A minibinder for a FAS1-like dehydratase domain

The target is a FAS1-like dehydratase domain-containing protein from an unclassified betaproteobacterium. Its site combines an exposed strand, a proline-rich loop and a helical patch rich in arginine. Binding effects here are predicted from computed structures, and nothing has been measured.

Target sequence: MELSNATEYRPVYDWAYATVGDAASPVTVEISADKILQYAAAQRDTNPVYQRDAGNALGVPPVMVRVYAPLRRRELVAEKGALYPNHPTPAVHWRCRVMENLRVGEHITSVTRVHDKYLRNGRHFISWQVEARRGSDTVALFEYVNLWDRGRPEDKNR

Starting binder, 81 residues: MKFEFEFSLEKLKEYNEELYDKLIDLEMKLEEKFMKKGMEEEMDKFFDALFARKFSSKKKTKEEYIKAFEKIVKEMKKFLK

The binder's first strand pairs with the target strand running from Val92 to Val98. Its second helix lies along the target loop from Asn86 to Ala91, and its third faces target Arg66, Arg73 and Arg74. Each mutant is built on the best design so far and compared with it. Mutations always refer to the binder.

The first mutant is F3L+F51R. Binder Phe3 rests against target Pro62, and Phe51 against target Trp94. The pair is predicted to be tolerated, without gain, and is not kept. Leu3 retains the proline contact and the backbone pairing with target Val98, while Arg51 leaves Trp94 and only grazes Ala91. Neither aromatic ring seems essential here.

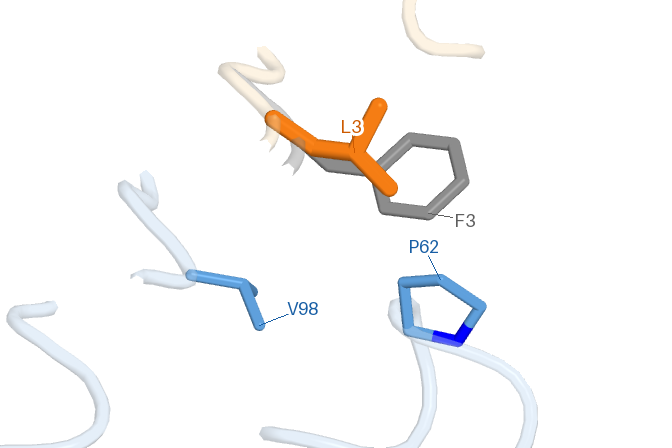
F3L beside target Pro62 and Val98, with the old side chain in gray, the new one in orange and target residues in blue. Here and below, any dashes link polar atoms that lie close in one sampled model; the text counts only contacts that most of the models share.

In F5M+A49H, binder Phe5 starts against target Val63, Trp94 and Cys96, and Ala49 just reaches target Gln43 and Arg66. Predicted binding is about unchanged, so the starting design stays. Met5 keeps Val63, Trp94 and the backbone bond to Cys96, suggesting that a flexible hydrophobic chain can replace the ring. His49 only brushes Gln43.

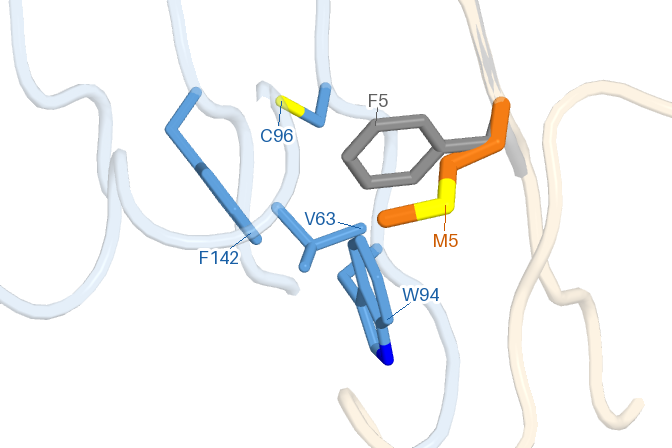
F5M with target Val63, Trp94, Cys96 and Phe142.

L9Y+D25E+E32Q alters binder Leu9, which meets target Val92 through both backbone and side chain, Asp25, which forms a salt bridge with target Arg152, and Glu32, which lies on target Pro88. This mutant is far less likely to bind, by the model, and cannot be placed reliably on the target. Tyrosine may be too bulky at the end of the strand pairing, though the three changes cannot be separated.

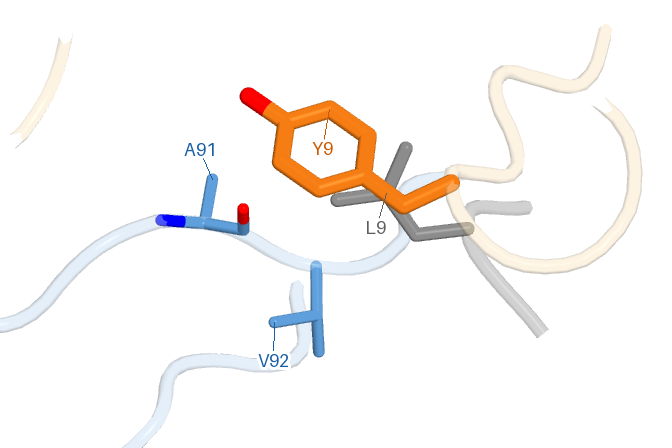
L9Y with target Ala91 and Val92.

Next is F7I+E40V. Binder Phe7 contacts target His93 and Trp94, and Glu40 leans on target Arg74. The pair is predicted to boost binding and becomes the best design so far. Ile7 gives up His93 but keeps its packing and backbone bond with Trp94, and Val40 still meets Arg74. Isoleucine's preference for strands may help, but the contacts offer no clear explanation.

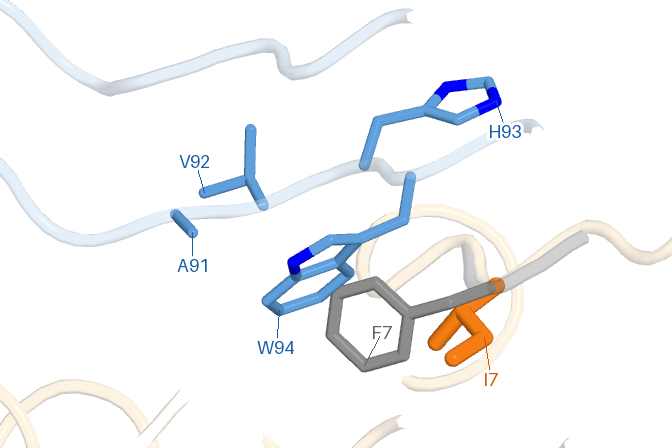
F7I with target Ala91, Val92, His93 and Trp94.

E4Q+M28G+R53Q changes binder Glu4, salt-bridged to target Arg95, Met28, which covers target Pro88 and Pro90, and Arg53, at the edge of target Gln43. It is predicted to diminish binding sharply. Gln53 gains contact with Gln43, but Gln4 loses the salt bridge and Gly28 largely uncovers the prolines. Either loss could matter, and glycine may also destabilize the helix.

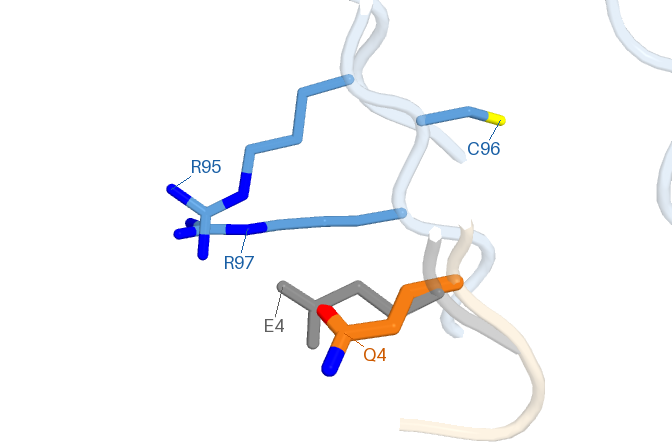
E4Q with target Arg95, Cys96 and Arg97.

In D25R+E32L+D48N, binder Asp25 by now has no lasting partner, Glu32 touches target Pro88, and Asp48 has a salt bridge to target Arg66 and a hydrogen bond to Tyr144. The model predicts little change in binding, and the mutant is set aside. Arg25 stays free, Leu32 keeps Pro88, and Asn48 still touches Arg66 but loses both polar bonds. The charge at 48 therefore looks dispensable in this combination.

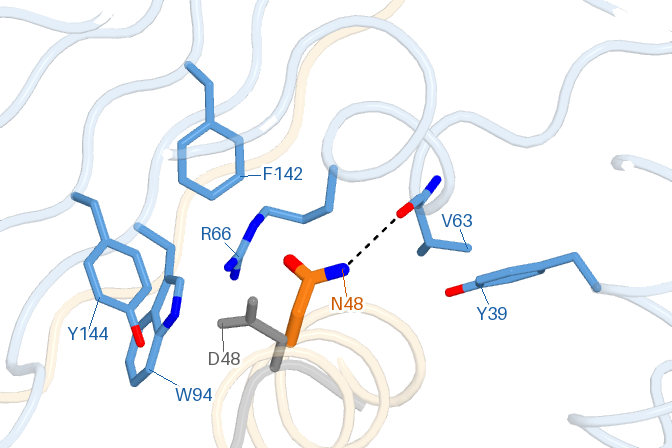
D48N with nearby target residues, including Tyr39, Arg66 and Tyr144.

K2A+R53K follows. Binder Lys2 pairs its backbone with target Val98 and lies along Met99 and Glu100, while Arg53 skims target Gln43. The predicted effect is neutral, and neither mutation is kept. Ala2 preserves the pairing and touches target Glu100 and Asn101, and Lys53 remains marginal. Position 2 probably contributes mainly through its backbone.

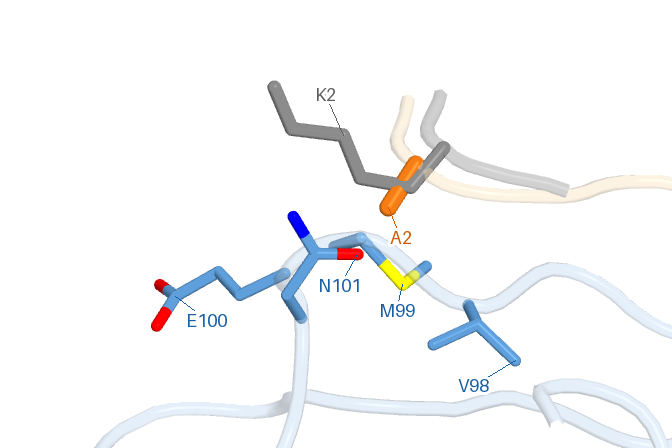
K2A with target Val98, Met99, Glu100 and Asn101.

E6A+E27R replaces two binder glutamates. Glu6 hydrogen-bonds to target His93 and lies against Arg95, and Glu27 sits on target Pro90 and bonds to the Ala91 backbone. The pair is predicted to be damaging. Ala6 keeps only Arg95 and Arg27 only Pro90. Contacts gained elsewhere apparently do not repay the lost hydrogen bonds, and added positive charge may suit this arginine-rich surface poorly.

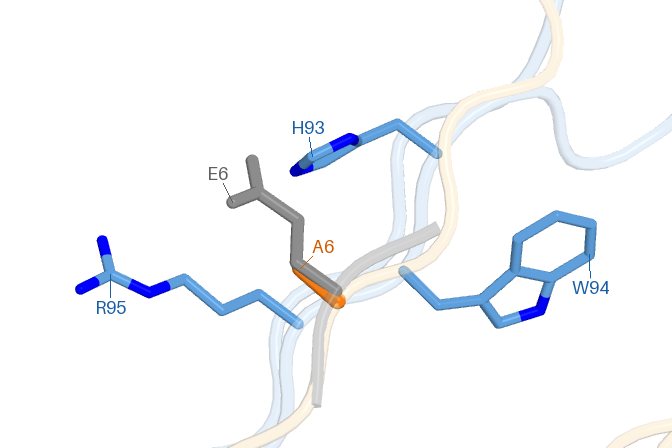
E6A with target His93, Trp94 and Arg95.

In S8G+E31K+F51H, binder Ser8 grazes target Val92, Glu31 rests on target Pro88 and bonds to the Thr89 backbone, and Phe51 meets target Trp94. Predicted binding falls steeply, and no dependable complex emerges. Lysine cannot accept a hydrogen bond as glutamate does, and glycine may loosen the strand, but without a pose these remain guesses.

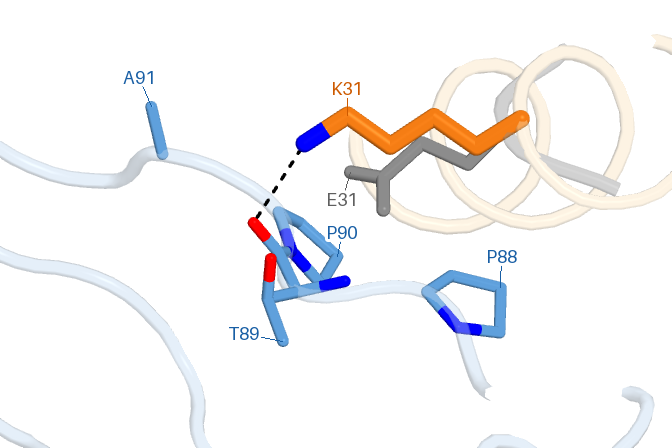
E31K with target Pro88, Thr89, Pro90 and Ala91.

F3Y+E27L+E31L changes binder Phe3, now against target Pro62, Val63 and Val98, along with the glutamates that bond to the target backbone at Ala91 and Thr89. The model finds it much less likely to bind. Tyr3 loses Val63. Both leucines touch the loop's prolines but cannot form the hydrogen bonds, which suggests that hydrophobic contact alone does not satisfy this loop.

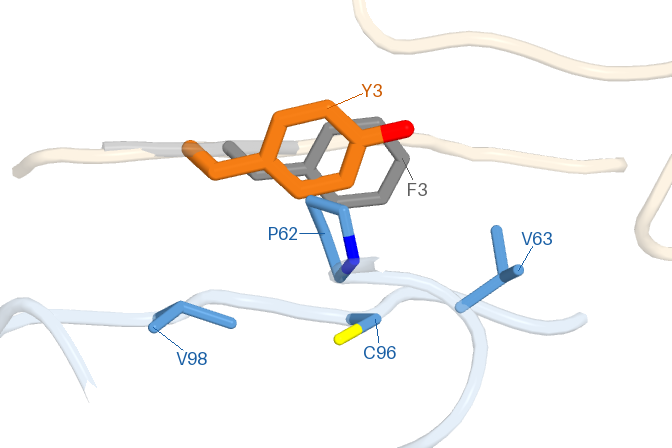
F3Y with target Pro62, Val63, Cys96 and Val98.

M1V+M28I+V40A involves binder Met1 on target Arg97, Met28 on target Pro88 and Pro90, and Val40 on target Arg74. It is predicted to be tolerated but no better, and is not carried forward. Val1 and Ile28 keep those contacts, while Ala40 almost loses Arg74. Since isoleucine covers the prolines where glycine did not, position 28 may simply need hydrophobic bulk.

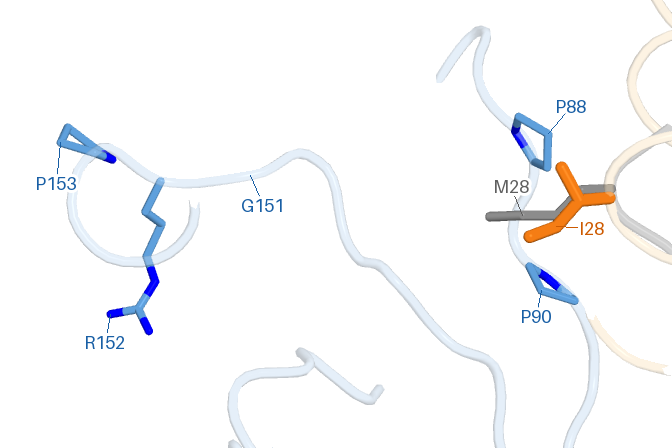
M28I with nearby target residues, including Pro88 and Pro90.

In E27Q+A49H+S56P, binder Glu27 holds target Pro90 and the Ala91 backbone, while Ala49 and Ser56 lightly touch target Arg66 and Val63, respectively. The combination is predicted to be advantageous, and all three mutations are carried forward. Gln27 keeps both interactions, so that bond does not need a charge. His49 brushes target Gln43, Pro56 has no persistent contact, and binder Ile24 gains target Leu147. Proline might stiffen its loop, but the source of the gain is unclear.

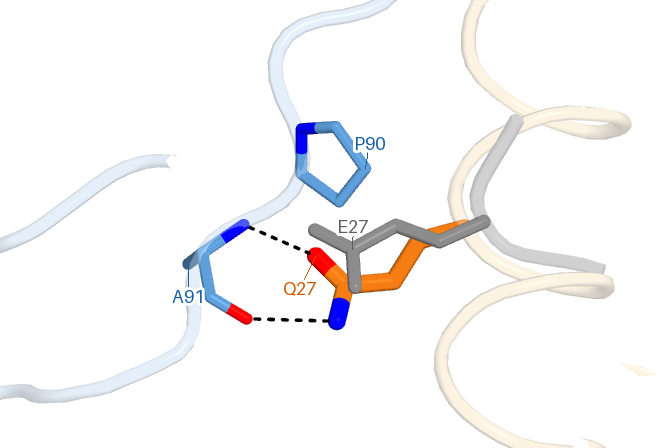
E27Q with target Pro90 and Ala91.

E6R+I7G+A52E alters binder Glu6, against target His93 and Arg95, Ile7, paired with target Trp94, and Ala52, just within reach of that tryptophan. It is predicted to be severely damaging, and the model finds no convincing placement. Arg6 would put like charges together beside Arg95, and Gly7 would remove packing and make the strand more flexible. Either could upset the pairing.

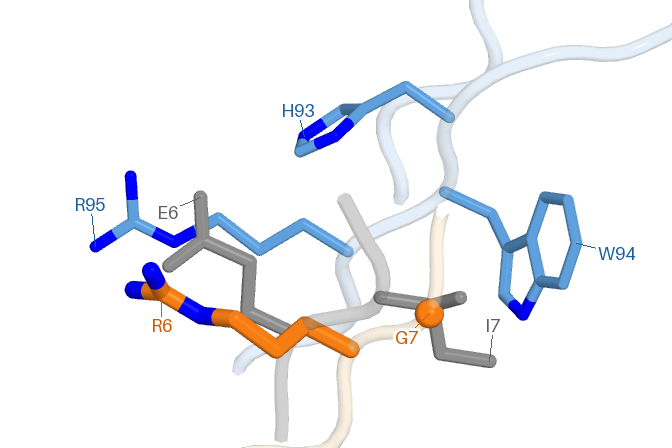
E6R+I7G with target His93, Trp94 and Arg95.

M1I+F3Y revisits binder Met1, on target Arg97, and Phe3, on target Pro62, Val63 and Val98. Predicted binding stays about level, and the best design so far stands. Ile1 keeps Arg97, and Tyr3 trades Val63 for target Cys96. Tyrosine can evidently fit here, which points toward the two leucines as the trouble in F3Y+E27L+E31L.

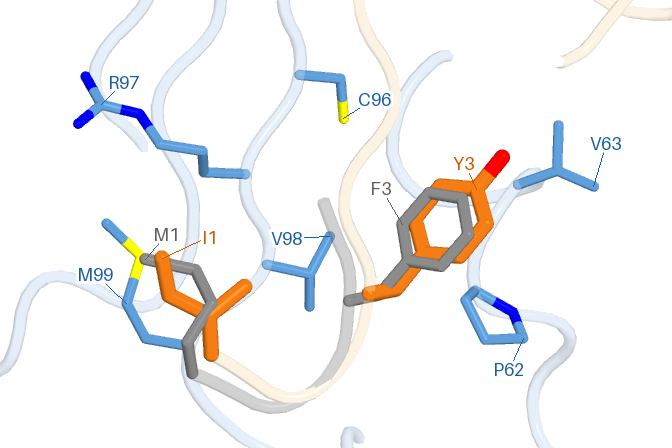
M1I+F3Y with nearby target residues, including Pro62, Cys96, Arg97 and Val98.

In F5M+D21K+A52T, binder Phe5 contacts target Val63, Trp94 and Cys96, Asp21 has no regular partner, and Ala52 grazes Trp94. This mutant is more likely to bind, by the model, and becomes the best design so far. Met5 keeps Val63 and the backbone bond to Cys96, and Lys21 stays free. Thr52 hydrogen-bonds to target Gln43, as binder His49 now does, while His49 and binder Asp48 engage target Tyr39. This polar network is a plausible cause, given that F5M brought no gain in its earlier combination, but no mutation is isolated.

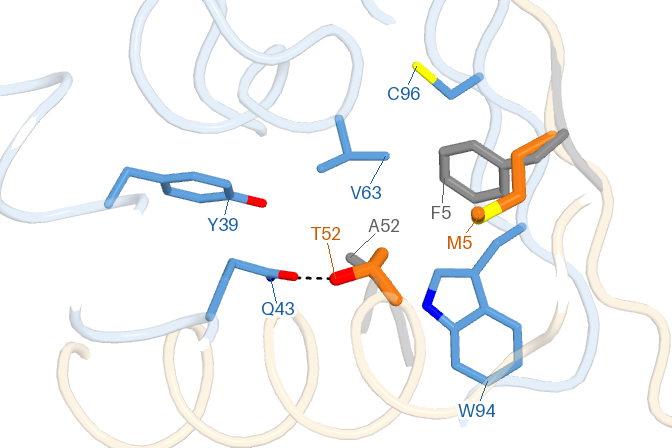
F5M+A52T with target Tyr39, Gln43, Val63, Trp94 and Cys96.

F3Y+Q27E+D44E changes binder Phe3, nestled among target Pro62, Val63, Cys96 and Val98, Gln27, bonded to the target Ala91 backbone, and Asp44, salt-bridged to target Arg73 and Arg74. A large drop in binding is predicted. The new residues keep most of these contacts, although Tyr3 loses Val63. Binder Asp48 and His49, however, both lose target Tyr39. The longer Glu44 may displace the third helix, since Tyr3 and Glu27 have each been acceptable before.

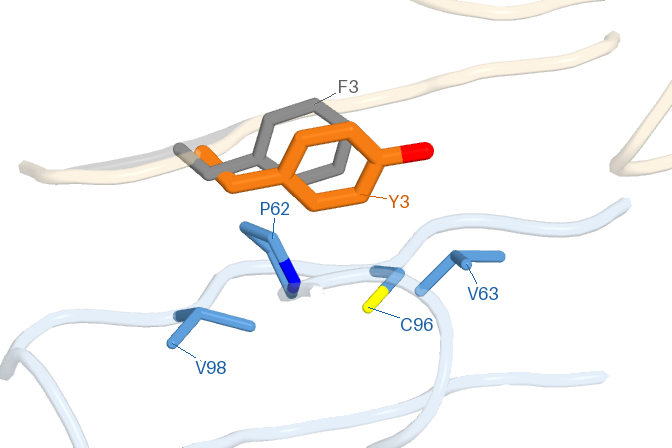
F3Y with target Pro62, Val63, Cys96 and Val98.

D44E+H49Y alters binder Asp44, which bridges target Arg73 and Arg74, and His49, which lies against target Tyr39 and Ala42 and bonds to Gln43. It is predicted to diminish binding. Glu44 keeps only Arg74, Tyr49 merely touches Gln43, and binder Thr52 loses its bond to that glutamine. The larger side chains probably fit this patch less well, though their effects cannot be separated.

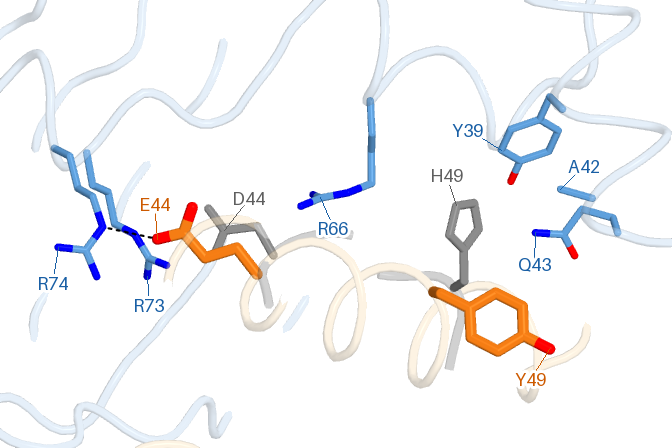
D44E+H49Y with nearby target residues, including Tyr39, Gln43, Arg73 and Arg74.

In E10V+R53Q, binder Glu10 skims target Val92, Arg120 and Phe125. Binder Arg53 now bonds to the target Ala42 backbone and lies along Gln43 and Arg44, despite the latter's like charge. The model finds this mutant less likely to bind. Val10 only grazes Val92, and Gln53 shifts to target Tyr39 and Val63. Binder Asp48 and His49 lose Tyr39, and Asp44 loses target Arg73, so a disturbed network may outweigh any relief of repulsion.

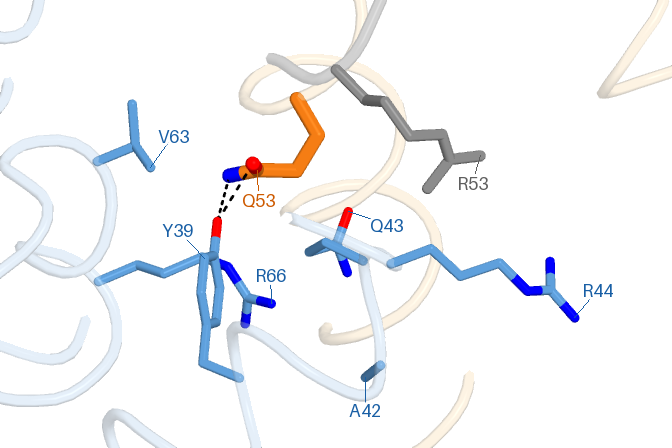
R53Q with nearby target residues, including Tyr39, Ala42, Arg44 and Val63.

The best design overall carries F5M+F7I+D21K+E27Q+E40V+A49H+A52T+S56P. It is predicted to bind far better than the starting design, with a confidently modelled interface.

Final binder: MKFEMEISLEKLKEYNEELYKKLIDLQMKLEEKFMKKGMVEEMDKFFDHLFTRKFPSKKKTKEEYIKAFEKIVKEMKKFLK

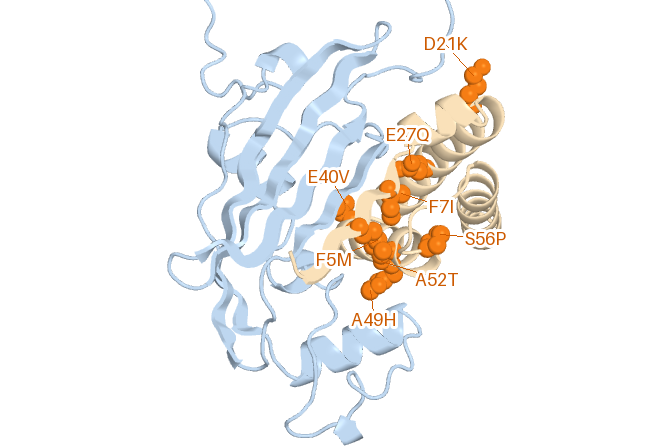
The final complex, with the target in pale blue, the binder in pale orange and side chains changed from the start as orange spheres.

The predictions favor a binder that pairs its backbone along target Val92 to Val98, with hydrophobic side chains at binder positions 3, 5, 7 and 9, such as phenylalanine, methionine, isoleucine and leucine, and glutamates at 4 and 6 facing target Arg95 and His93. Along the target's proline-rich loop, they favor hydrophobic bulk at binder position 28, flanked by side chains that can hydrogen-bond to the target backbone, glutamine or glutamate at 27 and glutamate at 31. On the binder's third helix, they favor Asp44 against target Arg73 and Arg74, with Asp48, His49, Thr52 and Arg53 engaging target Tyr39, Ala42 and Gln43. Binder positions 1 and 2 appear permissive.

Because the mutations came in groups, the cautions are inferences. The predictions lean against glycine in the binder's strand or at 28, positive charge at 6, 27 or 31, leucines replacing the loop's hydrogen-bond partners, and larger side chains at 9, 44 or 49.